# A minibinder against an HTH crp-type domain-containing protein

An aspartate on one of the target's strands was the most distinctive residue of this site, engaging an arginine, a serine and a leucine of the starting minibinder at once. The target was an HTH crp-type domain-containing protein from Chitinophagaceae, and the 83-residue binder faced it with its first two helices. All structures and changes in binding described here were computed, not measured.

Target sequence: MRKRVAKALIDIVDKFKVTDTTKAIEISREEIGQYIGTATESLNRTISDFKAEGLIDISKGKIVPINMDKVRNLRY

Starting binder: MSPEELELEARLESLLEGVVASRAKGRDPREYARDIARWLRRNYPGFSRRDIERGARRVARRNAGNPAFRRAYRAFIRALRAQ

Each round made one swap in the reference, meaning the best design up to that point, and was compared with it.

## Polar contacts of helices 1 and 2

In round 1, D35→N in binder helix 2 gave a poorer predicted binder. D35 had formed a hydrogen bond with target N67 and a salt bridge with target K70, whereas the variant could not be placed reliably. Asparagine has nearly the same shape but no charge, which suggested that the attraction to K70 mattered.

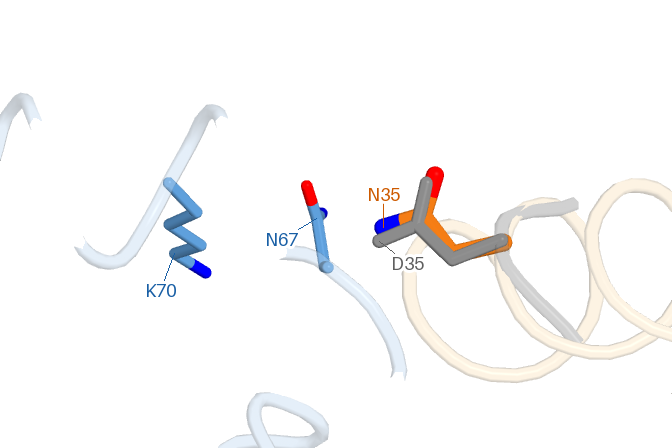
D35→N beside target N67 and K70, with the old side chain in gray, the new one in orange and target residues in blue. These views use one predicted model apiece and draw its polar contacts as dashes; the text goes by what most predictions agree on, which may be fewer bonds.

R11→S, in helix 1, was predicted to impair binding in round 2. The arginine had made a salt bridge with the strand aspartate, target D57, and no dependable complex emerged without it. A short, neutral serine probably could replace neither its reach nor its charge.

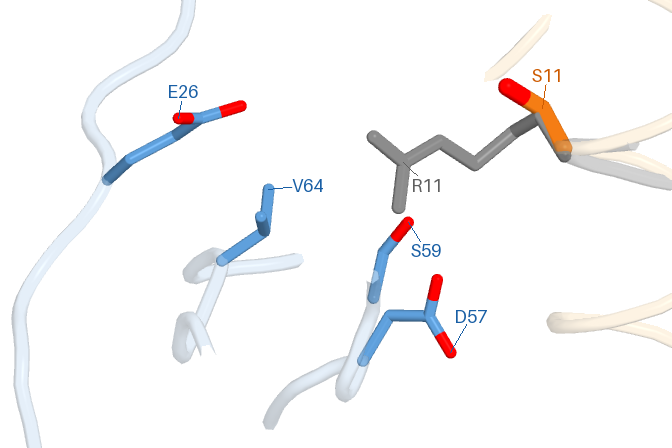
R11→S overlaid on the reference pose, near target E26, D57, S59 and V64.

Round 3 tried S14→Y, one turn along the helix, and it was inferior by the score. The serine had hydrogen-bonded to target D57 and the backbone of target I58; the variant's position was uncertain. Tyrosine also carries a hydroxyl, but on a ring that was probably too bulky so close to the strand.

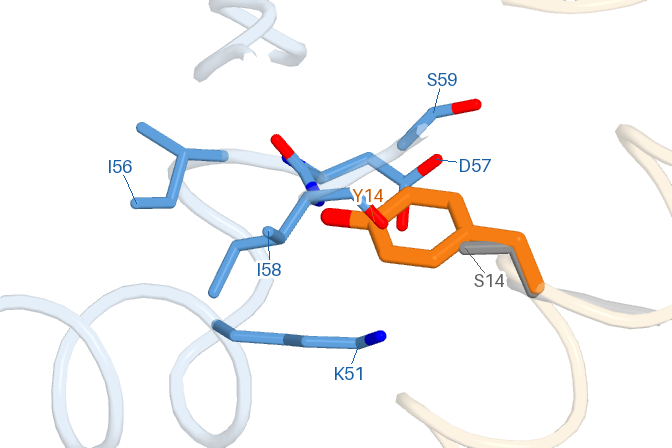
S14→Y overlaid on the reference pose, with target K51, D57 and I58.

## Around the junction of helices 1 and 2

P29→E, near the start of helix 2, was predicted to be tolerated in round 4, with essentially no change. Neither proline nor glutamate kept a lasting contact with the target, consistent with a position outside the interface. The swap was not kept.

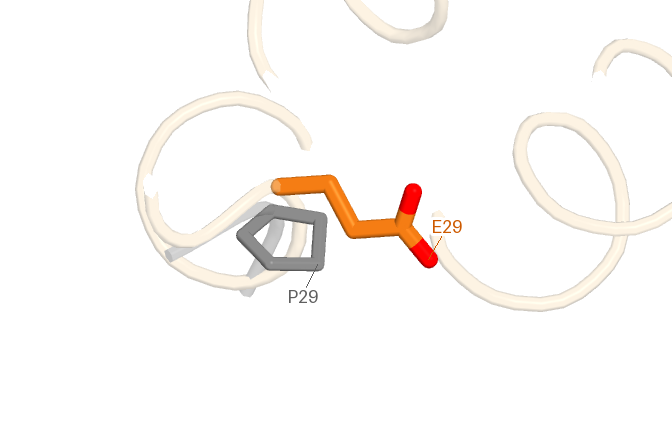
P29→E, with no target residue close enough to be drawn.

In round 5, R23→I near the end of helix 1 produced a far better predicted binder, which became the reference. Neither side chain had a steady partner on the target, but binder Y32 gained a hydrogen bond to the backbone of target K51. The effect therefore seemed indirect: isoleucine may have changed how the binder's helices settled together and presented their contact residues.

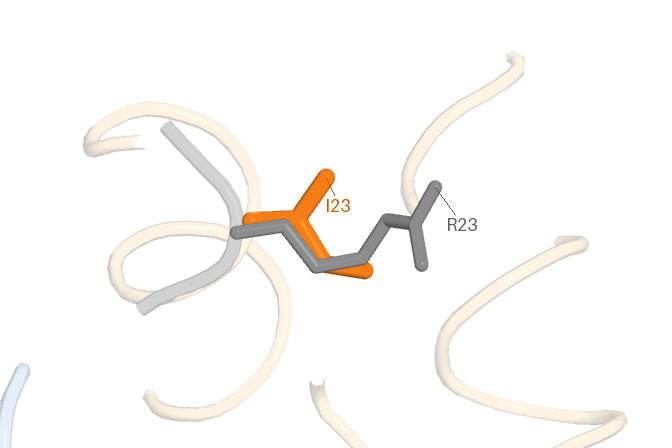
R23→I, with no target residue within drawing range.

## The contact face of the helix pair

G18→W in helix 1 was predicted to be severely damaging in round 6. Glycine had only grazed target K51 and A52, and the tryptophan variant found no convincing placement. Sparse contact need not mean spare room, and the absence of a side chain probably let this helix lie close to the target.

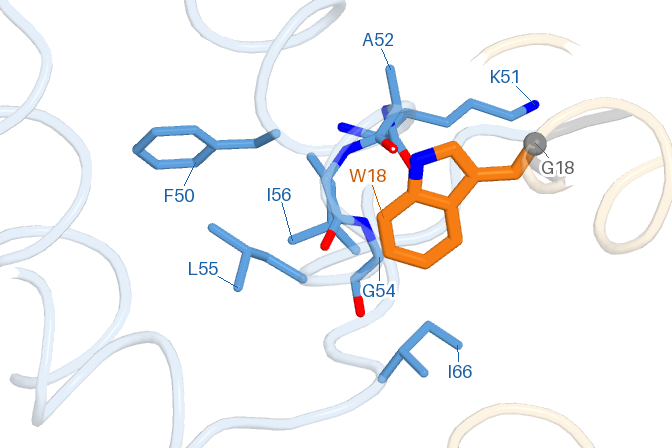
G18→W overlaid on the reference pose, among target residues including K51, A52, G54 and I66.

Round 7, R11→L, gave a much poorer predicted binder. In this reference R11 formed salt bridges with both target E26 and D57, while the leucine variant had no trustworthy pose. Leucine suits a helix but cannot pair with a carboxylate. Together with the serine result, this pointed to a need for a long, positively charged side chain.

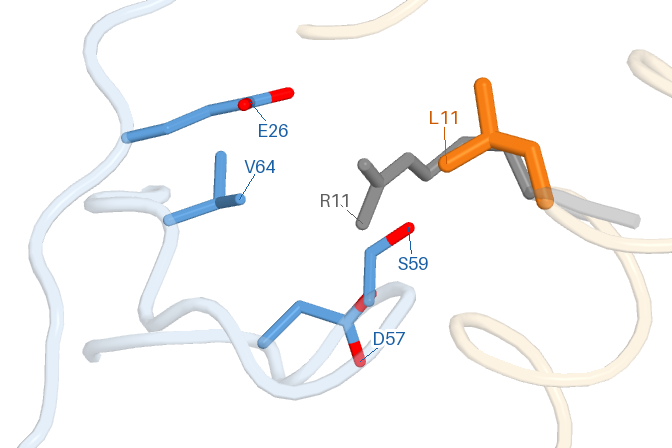
R11→L beside target E26, D57, S59 and V64.

D35→M was far inferior by the score in round 8. The aspartate's hydrogen bond to target N67 and salt bridge to target K70 gave way to a complex that could not be modelled with confidence. Methionine offers neither the charge nor comparable hydrogen bonding, so it was probably a poor match for this polar patch.

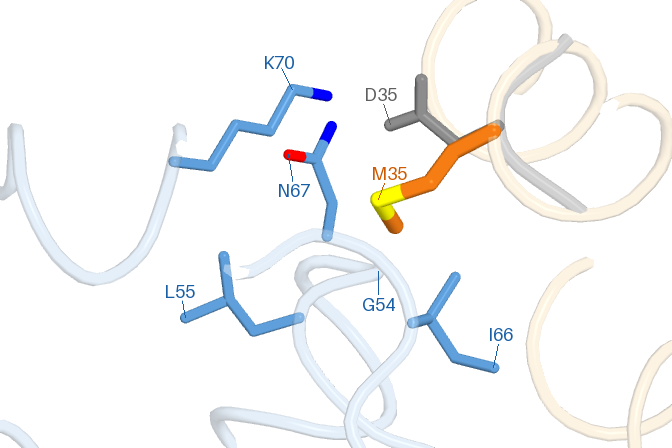
D35→M overlaid on the reference pose, near target I66, N67 and K70.

## The rim of the interface

In round 9, N43→A at the far end of helix 2 was predicted to impair binding greatly. The asparagine had merely brushed target A24, and alanine made no persistent contact. So slight a contact did not explain so large a loss. Asparagine often stabilizes the end of a helix, and it may have done so here.

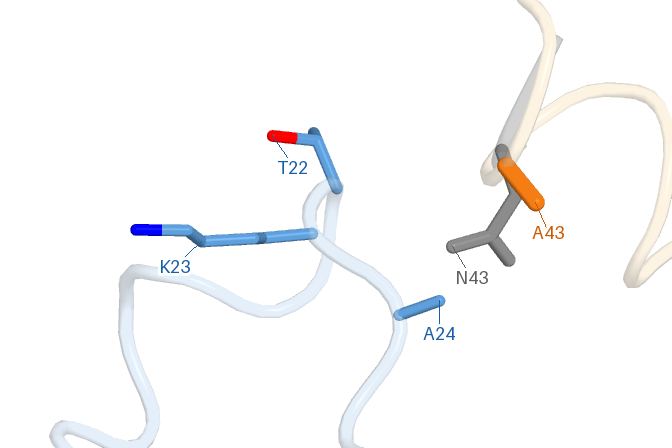
N43→A beside target T22, K23 and A24.

A far poorer predicted binder came from round 10, R27→A, in the loop between helices 1 and 2. The arginine had lightly touched target A52 and E53, and the alanine variant had no well-defined position. The contacts alone fell short of an explanation, although R27 may have shaped the loop or supplied a longer-range attraction to E53.

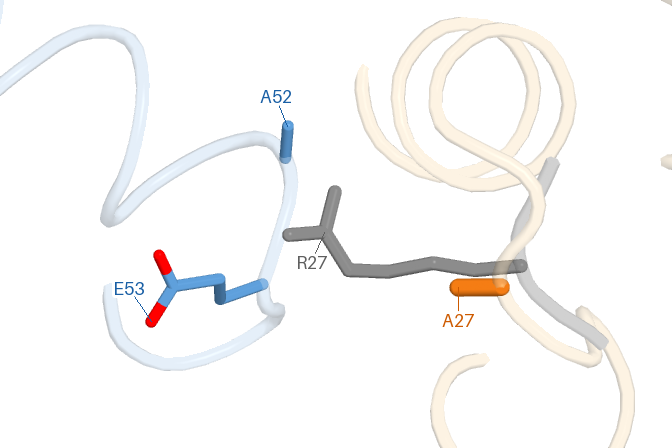
R27→A overlaid on the reference pose, next to target A52 and E53.

## The central patch and the face of helix 2

Y32→I in helix 2 was predicted to be advantageous in round 11, and it joined I23 in the reference. Tyrosine had rested against target G54 and hydrogen-bonded to the backbone of target K51; isoleucine kept only the G54 contact. A compact hydrophobic side chain may have fitted better over the surface that a glycine leaves open. The hydrogen bond gained in round 5 was evidently dispensable.

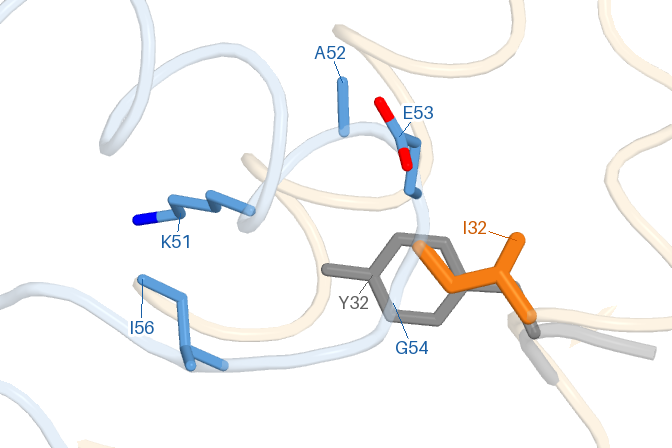
Y32→I with target K51, A52, E53, G54 and I56.

Round 12 made L15→Y in helix 1, which was greatly inferior by the score. Leucine had nestled against target D57 and I66, but the tyrosine variant could not be positioned with any certainty. Its longer, rigid ring and polar tip probably did not fit the space that leucine filled.

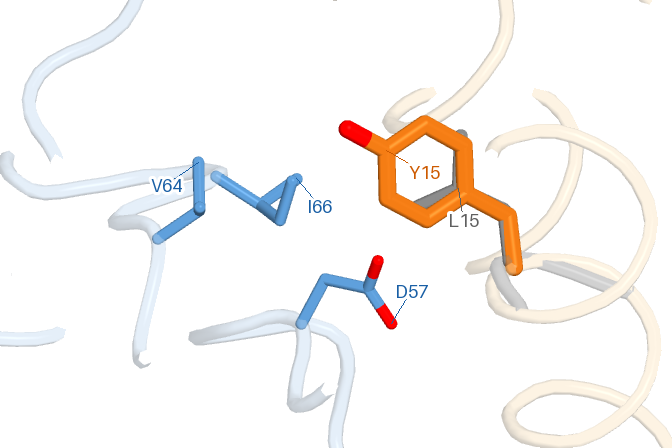
L15→Y overlaid on the reference pose, against target D57, V64 and I66.

D35→N came up again in round 13, now on the updated reference, and gave a poorer predicted binder. This time the variant's contacts could be read. N35 only skimmed target N67, the hydrogen bond and salt bridge were gone, and binder E31 no longer lay against target K70. All the results at position 35 fitted the idea that its negative charge helped hold K70 against helix 2.

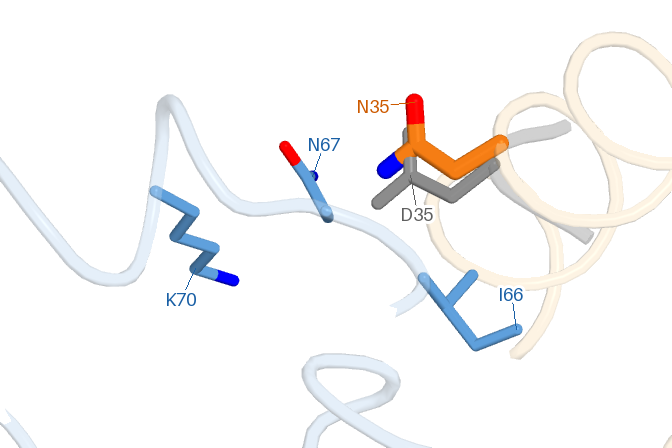
D35→N beside target I66, N67 and K70.

In round 14, W39→Q in helix 2 was predicted to be highly damaging. Tryptophan had covered target A24, V64 and I66 while hydrogen-bonding to the backbone of target P65. With glutamine there was no reliable bound arrangement. Glutamine can also donate a hydrogen bond, so the missing feature was probably the broad ring, which both buries nonpolar surface and holds its donor in place.

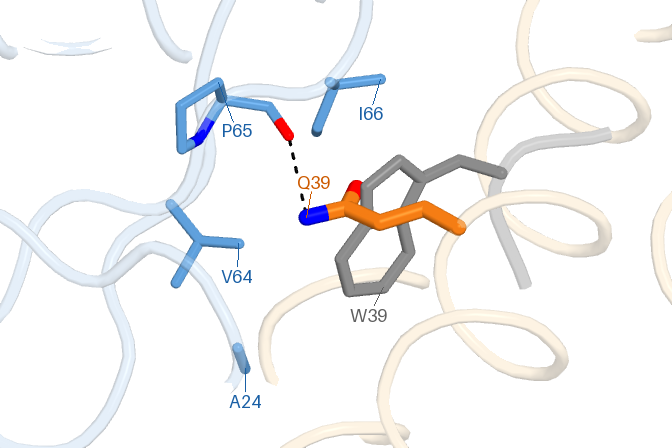
W39→Q with target A24, V64, P65 and I66.

## The periphery and the helix 1 surface

Q83→L, at the binder's C-terminus, was superior by the score in round 15 and was carried forward. Neither residue made a sustained contact with the target, so the interface offered no explanation. An effect on the binder's own fold was possible.

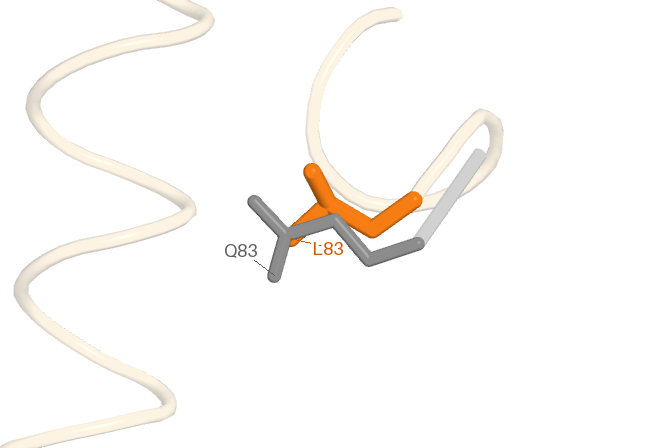
Q83→L, with no target residue near enough to be shown.

Round 16, E17→I in helix 1, was predicted to impair binding. Glutamate had made only glancing contact with target K51, whereas isoleucine sat against it. The closer fit apparently did not make up for losing a negative charge near the lysine, or for putting a hydrophobic group in a polar setting.

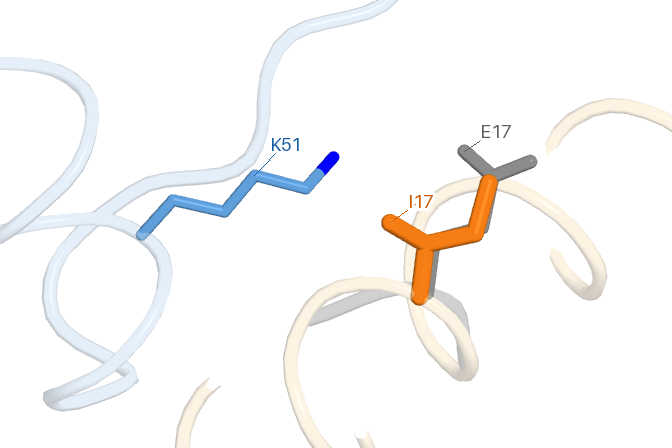
E17→I next to target K51.

With P45→A, in the loop after helix 2, round 17 yielded a much poorer predicted binder. Proline had no stable contact with the target, yet the variant's placement became uncertain, so lost contacts did not account for the result. Proline restricts the backbone and may have set the turn that followed this contact helix.

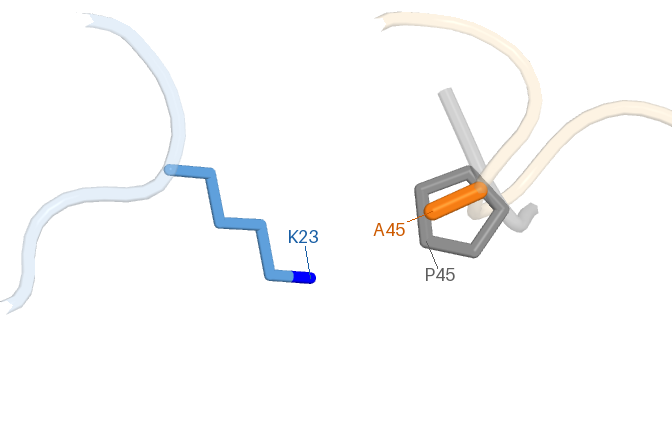
P45→A overlaid on the reference pose, near target K23.

L15→V in helix 1 was predicted to be strongly damaging in round 18. Valine still met target D57 but lost leucine's contact with target I66, and the binder shifted on the target. With tyrosine apparently too large and valine too short, position 15 seemed to require a close match of size and shape.

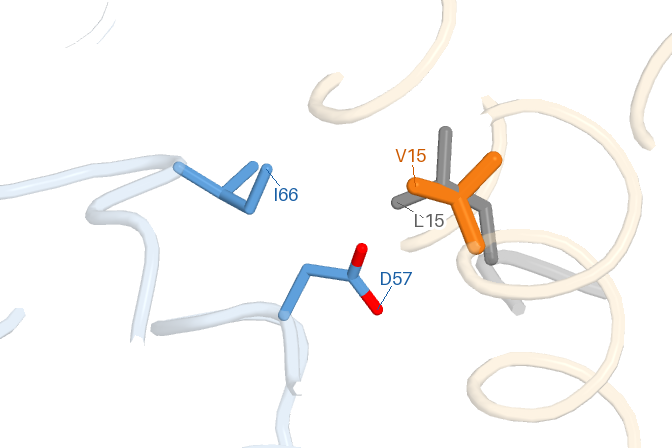
L15→V beside target D57 and I66.

## The whole interface

The best design overall was the reference established in round 15, carrying R23→I, Y32→I and Q83→L. It was a far better predicted binder than the starting design, and its interface was modelled with confidence. Of the three new side chains, only I32 made steady contact with the target.

Final binder: MSPEELELEARLESLLEGVVASIAKGRDPREIARDIARWLRRNYPGFSRRDIERGARRVARRNAGNPAFRRAYRAFIRALRAL

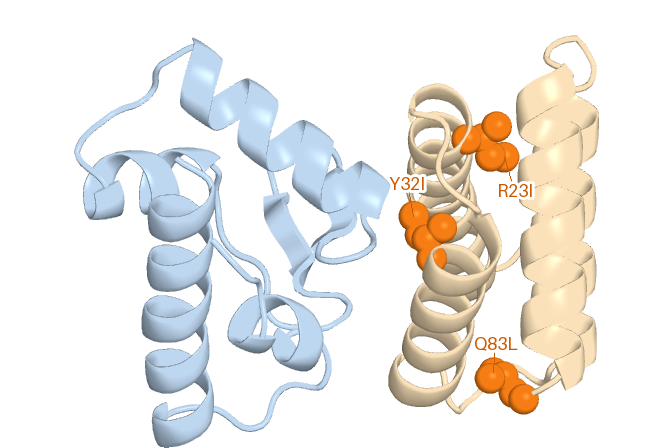
The final complex, with the target in pale blue, the binder in pale orange and the side chains that differ from the start as orange spheres.

On binder helix 1, the predictions favored a long, positive side chain at position 11 for target D57, and a small hydrogen-bonding one at 14 for target K51, D57 and the I58 backbone. They preferred leucine at 15, reaching target I66, glutamate over isoleucine at 17 and glycine over tryptophan at 18. Binder A21, S22 and K25 met target A52, with K25 also pairing with target D49, but these positions were never varied.

On helix 2, they favored a compact hydrophobic residue at 32 over target G54, aspartate at 35 for target N67 and K70, and tryptophan at 39 across target V64, P65 and I66. Away from the contact surface, hydrophobic residues at binder positions 23 and 83 improved predicted binding, for reasons that remained uncertain.

By these predictions, the changes to avoid were neutralizing binder R11 or D35, adding bulk at 14 or 18, resizing L15 and removing the ring of W39. Binder R27, N43 and P45 were also worth keeping, since alanine at each was predicted to be very costly although they had little or no contact with the target.